Editing a nanobody against the bacterial regulatory protein RecX

The target was RecX: MNKQTEYQNIFDKVIKFATLRPRSIKEIERYFNRKKTVKGVQKQLFNKLKSLGLVDDKEFARWWVDQRLTFRPKGERLLRNELRIKGISEDIISTVFEEKNVINEQKKIATNIMSKKVNQYNNLPMNKARKRAYSLLLRRGFDWDIAREVIDEFLDKK

The starting nanobody, numbered sequentially along its chain, was: EVQLVESGGGLVQPGGSLRLSCVGSGRGNSSSTLGWYRQAPGQEPEFLARIFDPGMTRYADSVKGRFTISRDLAKSTVYLQMDYLKPEDTAVYYCNAISGPKGTIAWGQGTQVTVSS

All structures and binding outcomes described here were computed by a model, and none was measured.

The first variant carried p.Thr33Gly in CDR1. The starting design had no reliable placement on RecX, so the partners of its Thr33 were unknown. The edit was predicted to be tolerated but was not kept. The placement stayed uncertain, leaving no contacts to interpret.

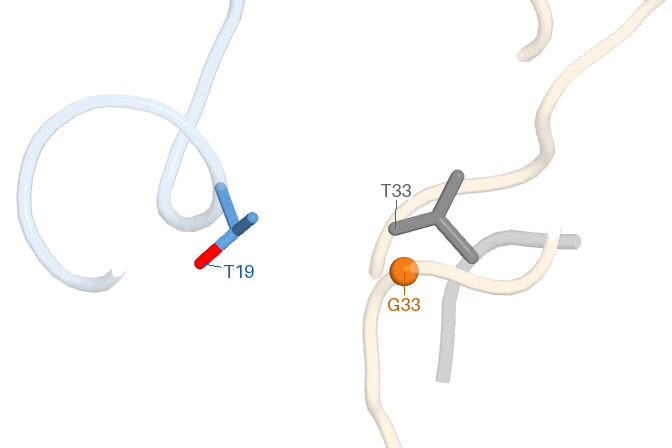
The p.Thr33Gly site is shown with RecX Thr19, with old side chains in gray, new ones in orange and target residues in blue. Here and below, any dashes link polar atoms that lie close in one sampled model; only those that persist from model to model count as bonds in the text.

Next, p.Ile98Thr and p.Ile105Lys replaced two CDR3 isoleucines whose contacts were also unknown. This variant was predicted to bind worse and was dropped. It had no dependable pose, so a loss of useful hydrophobic surface was only a possible explanation.

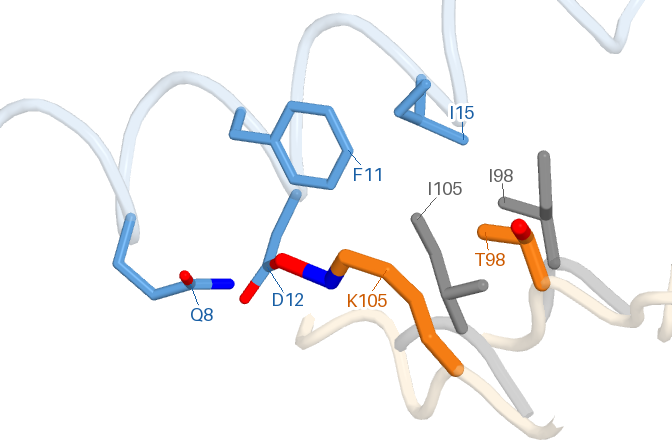
The edits p.Ile98Thr and p.Ile105Lys are shown with RecX Gln8, Phe11, Asp12 and Ile15, the old binder overlaid on the new pose.

In CDR2, p.Arg50Gln and p.Arg58Val removed two positive charges with no assigned partners. The pair was predicted to be damaging and was discarded. The binding geometry remained unresolved, and neither edit could be blamed individually.

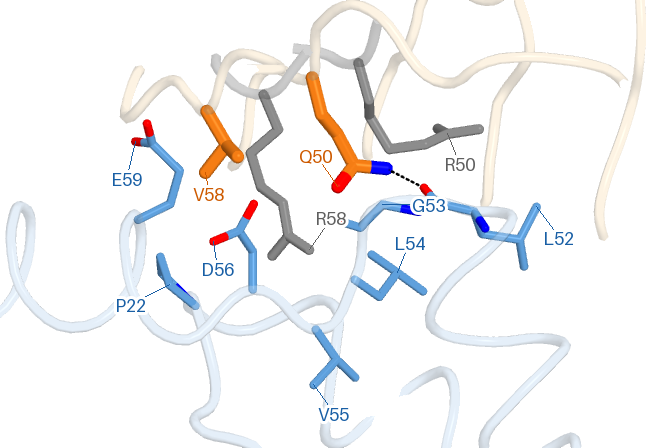
The edits p.Arg50Gln and p.Arg58Val appear with RecX Pro22, Leu52 to Asp56, and Glu59.

Another variant combined p.Thr33Val in CDR1 with p.Asn96Arg in CDR3, again at positions without known contacts. It was predicted to weaken binding, so the starting sequence remained the working design. No trustworthy pose emerged to explain why.

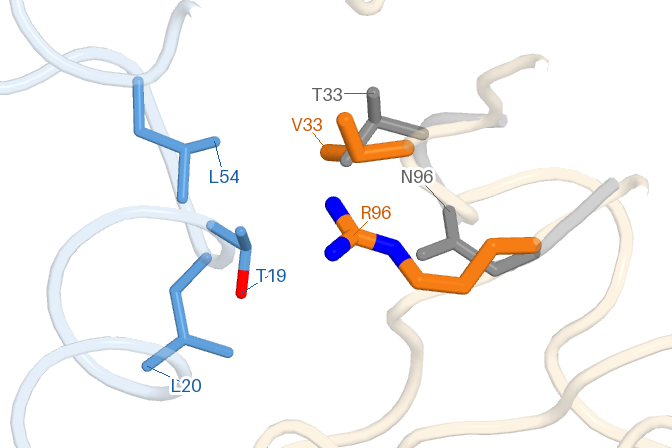
The edits p.Thr33Val and p.Asn96Arg appear with RecX Thr19, Leu20 and Leu54, the old binder overlaid on the new pose.

The edits p.Asp53Val and p.Pro54Asn changed adjacent CDR2 residues whose partners were undefined. This variant was predicted to bind better and became the working design, now with a well-defined pose. Binder Val53 lay against RecX Thr19 and Leu20 and formed a backbone-to-backbone hydrogen bond with that threonine. Binder Asn54 formed another with RecX Leu20 and rested against RecX Arg21. Replacing proline frees a backbone NH, and replacing aspartate avoids burying a charge beside a leucine. Either could have helped CDR2 settle onto the end of this target helix.

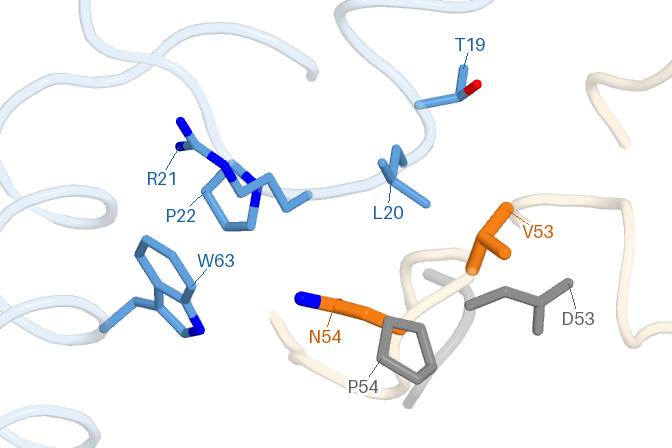
The edits p.Asp53Val and p.Pro54Asn appear with RecX Thr19 to Pro22 and Trp63, the old binder overlaid on the new pose.

Then came p.Val53Ala with p.Arg58Lys. Binder Val53 had contacted RecX Thr19 and Leu20. Binder Arg58 had lain along RecX Gly53, Asp56 and Glu59, hydrogen bonding to the glycine backbone and forming a salt bridge with the aspartate. The combination was predicted to be damaging and was rejected. The pose became uncertain again, perhaps because alanine covered less surface than valine, although the two edits were not separated.

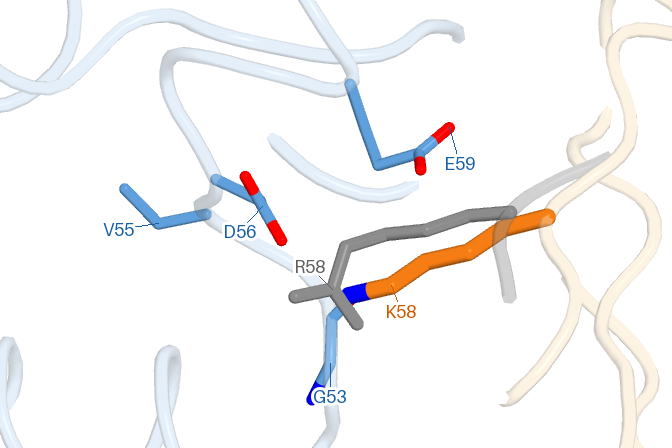
The edit p.Arg58Lys is shown with RecX Gly53, Val55, Asp56 and Glu59.

The next variant paired p.Tyr59Phe in CDR2 with p.Pro101Val in CDR3. The tyrosine had only grazed RecX Glu59, and the proline RecX Asp12. Predicted binding was about the same, and neither edit was kept. The phenylalanine still brushed RecX Glu59 and the valine brushed RecX Lys16, so both remained marginal contacts.

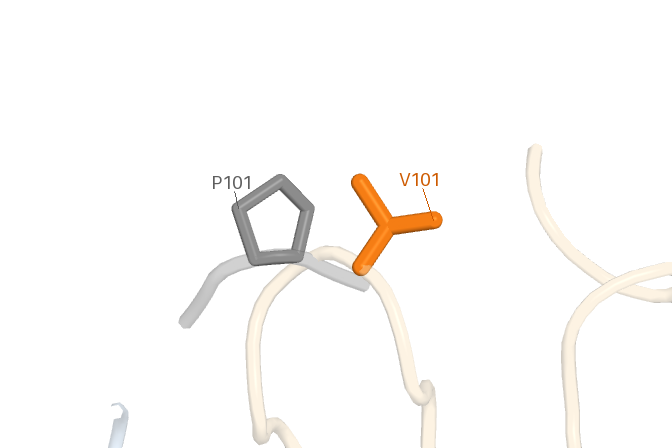
The edit p.Pro101Val is shown with the old binder overlaid on the new pose and no target residue near enough to draw.

The edit p.Met56Ala shortened a CDR2 side chain that had rested on RecX Pro22 and Trp63. It was predicted to be advantageous and entered the working design. Binder Ala56 retained both partners. A methyl group probably sufficed against these two rings, without the cost of fitting and immobilizing a flexible methionine.

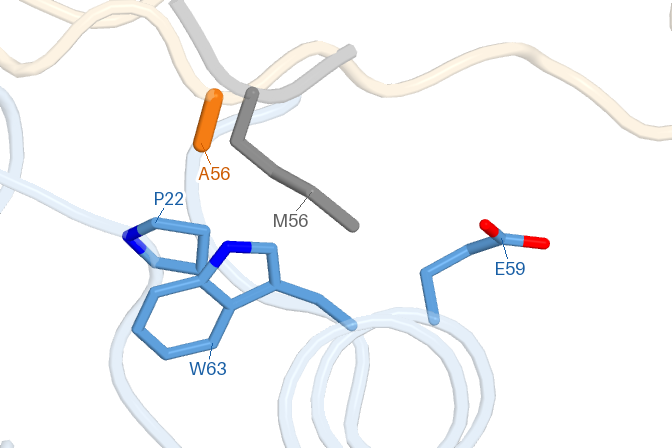
The edit p.Met56Ala appears with RecX Pro22, Glu59 and Trp63.

In CDR3, p.Gly100Ser and p.Gly103Ala were made together. Binder Gly100 had scarcely reached RecX Lys16, and binder Gly103 had skimmed RecX Phe11, Asp12 and Ile15. The pair was predicted to strengthen binding and was carried forward. Both new residues packed against those same partners, and the alanine's backbone hydrogen bonded to RecX Asp12. Elsewhere, binder Tyr37 gained a hydrogen bond to the backbone of RecX Ser51, and binder Ile98 reached RecX Leu54. Replacing glycines may have steadied the loop against the target helix, though this variant could not divide the credit.

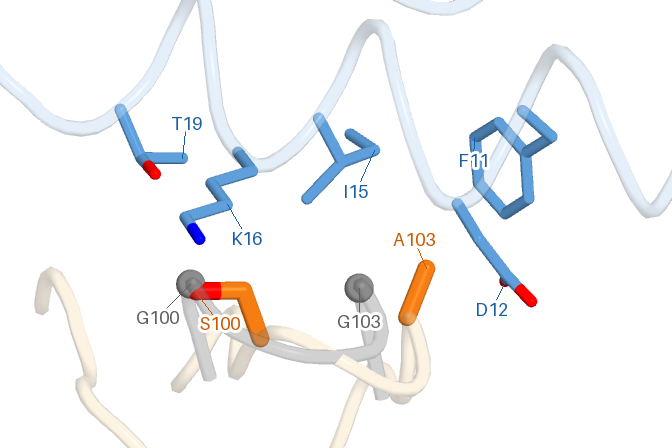
The edits p.Gly100Ser and p.Gly103Ala appear with RecX Phe11, Asp12, Ile15, Lys16 and Thr19.

With p.Pro101Ile, the CDR3 proline that lightly touched RecX Asp12 gave way to a branched side chain. The variant was predicted to bind worse and was set aside. The isoleucine only grazed RecX Lys16, while binder Ala103 lost its hydrogen bond to RecX Asp12 and binder Ile98 lost contact with RecX Leu54. Proline's constrained backbone had probably helped position its neighbors.

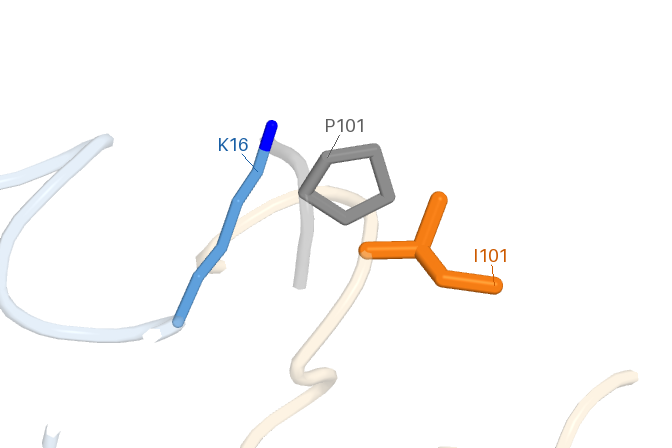
The edit p.Pro101Ile is shown with RecX Lys16.

The same proline, at the edge of RecX Asp12, was then changed by p.Pro101Val alone. This was predicted to be damaging, and proline stayed. Valine brushed RecX Lys16, the same two neighboring contacts disappeared, and binder Ser100 no longer packed against that lysine. Valine had been tolerated earlier alongside p.Tyr59Phe, when binder positions 100 and 103 were glycines. Proline may therefore have mattered only once the loop had closer contacts to support.

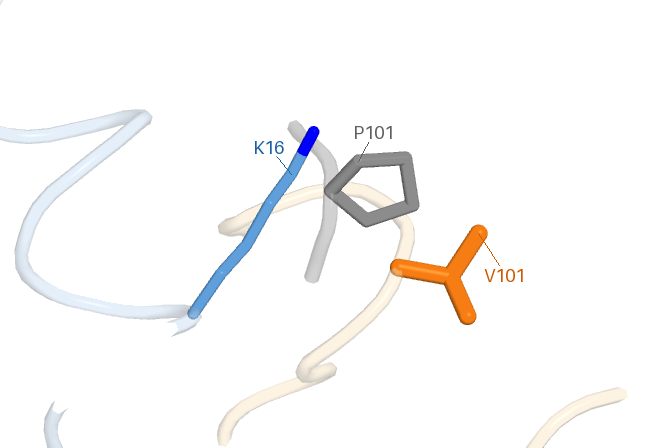
The edit p.Pro101Val is shown with RecX Lys16.

In CDR1, p.Asn29Phe replaced a residue with no persistent target contact. The edit was predicted to be tolerated and was not adopted. The ring found no lasting partner either, probably explaining the indifference. Binder Ile98 lost its contact with RecX Leu54, which suggested that this loss alone had not explained the proline results.

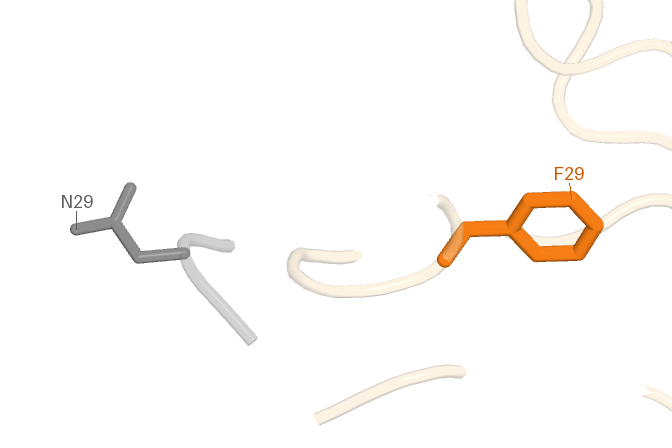
The edit p.Asn29Phe is shown with the old binder overlaid on the new pose and no target residue within drawing range.

The edit p.Phe52Gln replaced a CDR2 ring that lay against RecX Thr19, Leu20, Arg21, Pro22 and Leu54. It was predicted to weaken binding, so phenylalanine remained. Glutamine hydrogen bonded to the backbones of RecX Ala18, Thr19 and Arg21 but packed only against RecX Pro22, and binder Arg58 lost its packing with RecX Asp56. The new hydrogen bonds, which must displace bonds to water, apparently could not repay the loss of broad aromatic packing.

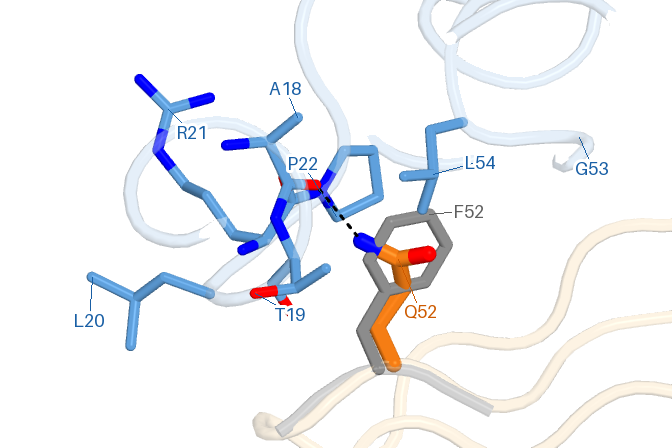
The edit p.Phe52Gln appears with RecX Ala18 to Pro22, Gly53 and Leu54.

Next, p.Arg58Thr replaced the CDR2 arginine that touched RecX Gly53, Asp56 and Glu59 and hydrogen bonded to the glycine backbone. The variant was predicted to bind better and became the working design. Threonine packed only against RecX Glu59, but the backbone of binder Tyr59 gained a hydrogen bond to that glutamate. A shorter side chain may have let this strand approach more closely. Valine and lysine had appeared here in poorer variants, but each with a second edit, so their own effects were unknown.

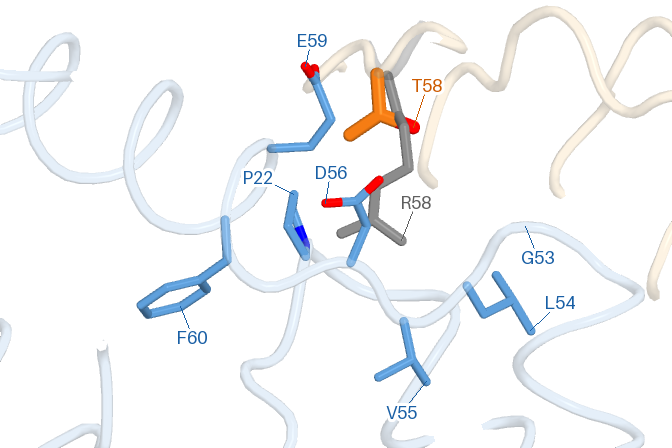
The edit p.Arg58Thr appears with RecX Pro22, Gly53 to Asp56, Glu59 and Phe60.

In CDR3, p.Lys102Thr removed a lysine in glancing contact with RecX Asp12. Binding was predicted to be essentially unchanged, and the lysine was kept. Threonine touched the aspartate just as lightly, suggesting that the opposite charges had contributed little.

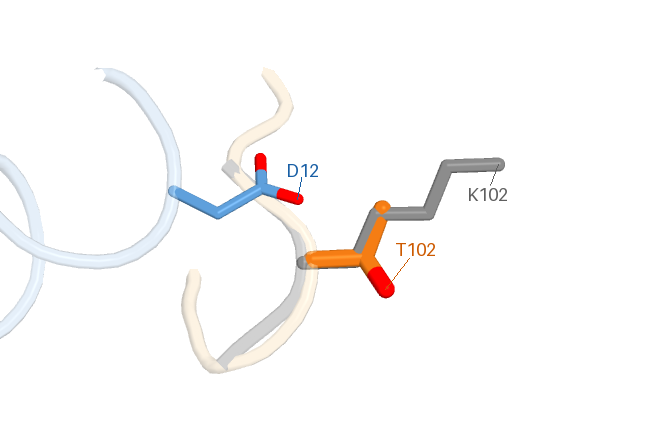
The edit p.Lys102Thr is shown with RecX Asp12.

The edit p.Leu34Asn altered a CDR1 residue that had no stable partner on RecX. It was predicted to be tolerated but was not retained. Asparagine also made no lasting contact. Binder Asp61 gained a salt bridge with RecX Lys58, while binder Tyr37 lost its hydrogen bond to RecX Ser51 and binder Ile98 its contact with RecX Leu54. These indirect changes may have offset one another.

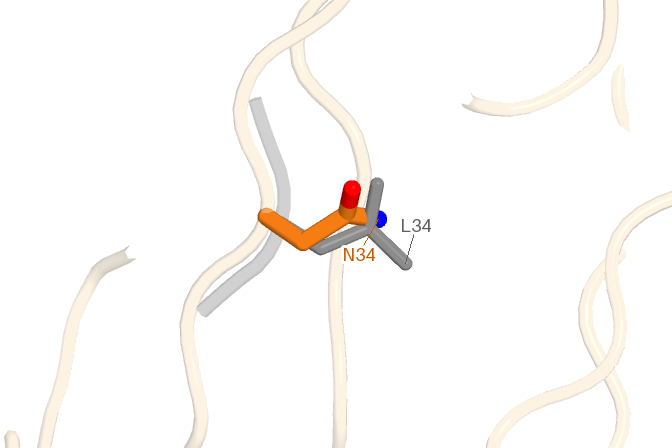
The edit p.Leu34Asn is shown with no target residue close enough to draw.

The reversion p.Ala103Gly removed the methyl group from a CDR3 residue that sat against RecX Phe11, Asp12 and Ile15 and hydrogen bonded to the aspartate. Predicted binding hardly moved, and the working design kept alanine. Glycine lost the packing but preserved the backbone hydrogen bond. The methyl thus seemed dispensable in this background, hinting that binder Ser100 had mattered more in the earlier pair.

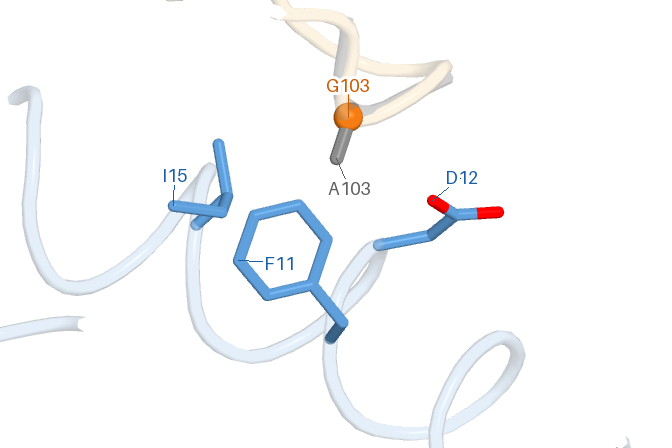
The edit p.Ala103Gly appears with RecX Phe11, Asp12 and Ile15.

In CDR1, p.Thr33Ser trimmed a threonine that now rested against RecX Thr19. The change was predicted to be tolerated, and threonine stayed. Serine maintained the contact, so the extra methyl group probably added little.

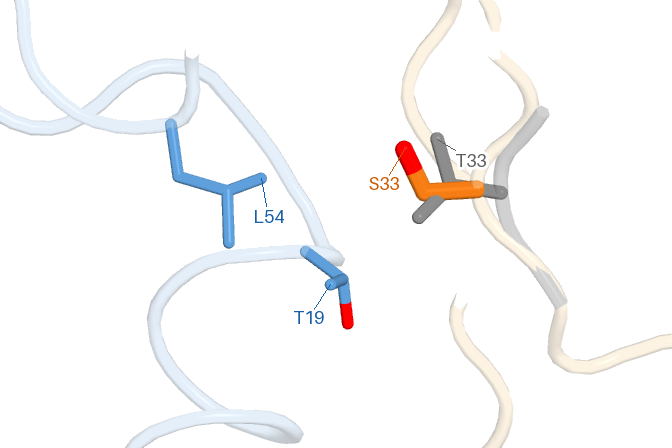
The edit p.Thr33Ser appears with RecX Thr19 and Leu54.

The best design overall carried p.Asp53Val, p.Pro54Asn, p.Met56Ala, p.Arg58Thr, p.Gly100Ser and p.Gly103Ala. It was predicted to bind far better than the start, with a confidently modelled interface.

Its sequence was: EVQLVESGGGLVQPGGSLRLSCVGSGRGNSSSTLGWYRQAPGQEPEFLARIFVNGATTYADSVKGRFTISRDLAKSTVYLQMDYLKPEDTAVYYCNAISSPKATIAWGQGTQVTVSS

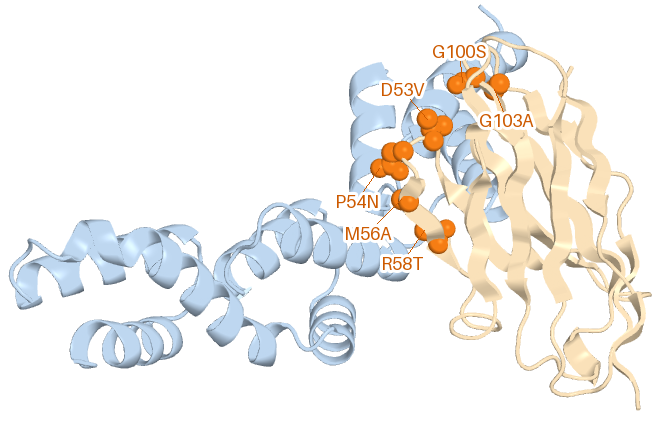
The whole final complex is shown with RecX in pale blue, the binder in pale orange and side chains that differ from the start as orange spheres.

The predictions favored a binder whose CDR2 fitted closely around RecX Thr19 to Pro22. On the binder, that meant an aromatic ring at position 52, with valine at 53 and asparagine at 54 pairing their backbones with the target's. Compact residues suited the following stretch: binder Ala56 against RecX Pro22 and Trp63, and binder Thr58 against RecX Glu59.

In CDR3, the predictions favored a small serine at 100 against RecX Lys16, proline at 101, and alanine or glycine at 103 with its backbone bonded to RecX Asp12. Hydrophobic binder Ile98 covered RecX Ile15, Thr19, Leu52 and Leu54, and binder Ile105 also met RecX Leu52. Binder Tyr37 and Arg50 hydrogen bonded to the target backbone there, while binder Asp61 and Lys64 formed salt bridges with RecX Arg62 and Glu59, respectively. None of these six binder residues was edited alone.

The edits made singly at binder positions 29, 33, 34 and 102 offered no predicted gain. The predictions argued against trading the ring at 52 for a polar amide, against replacing Pro101 with a branched residue once CDR3 was seated, and, less certainly, against making both CDR3 isoleucines polar.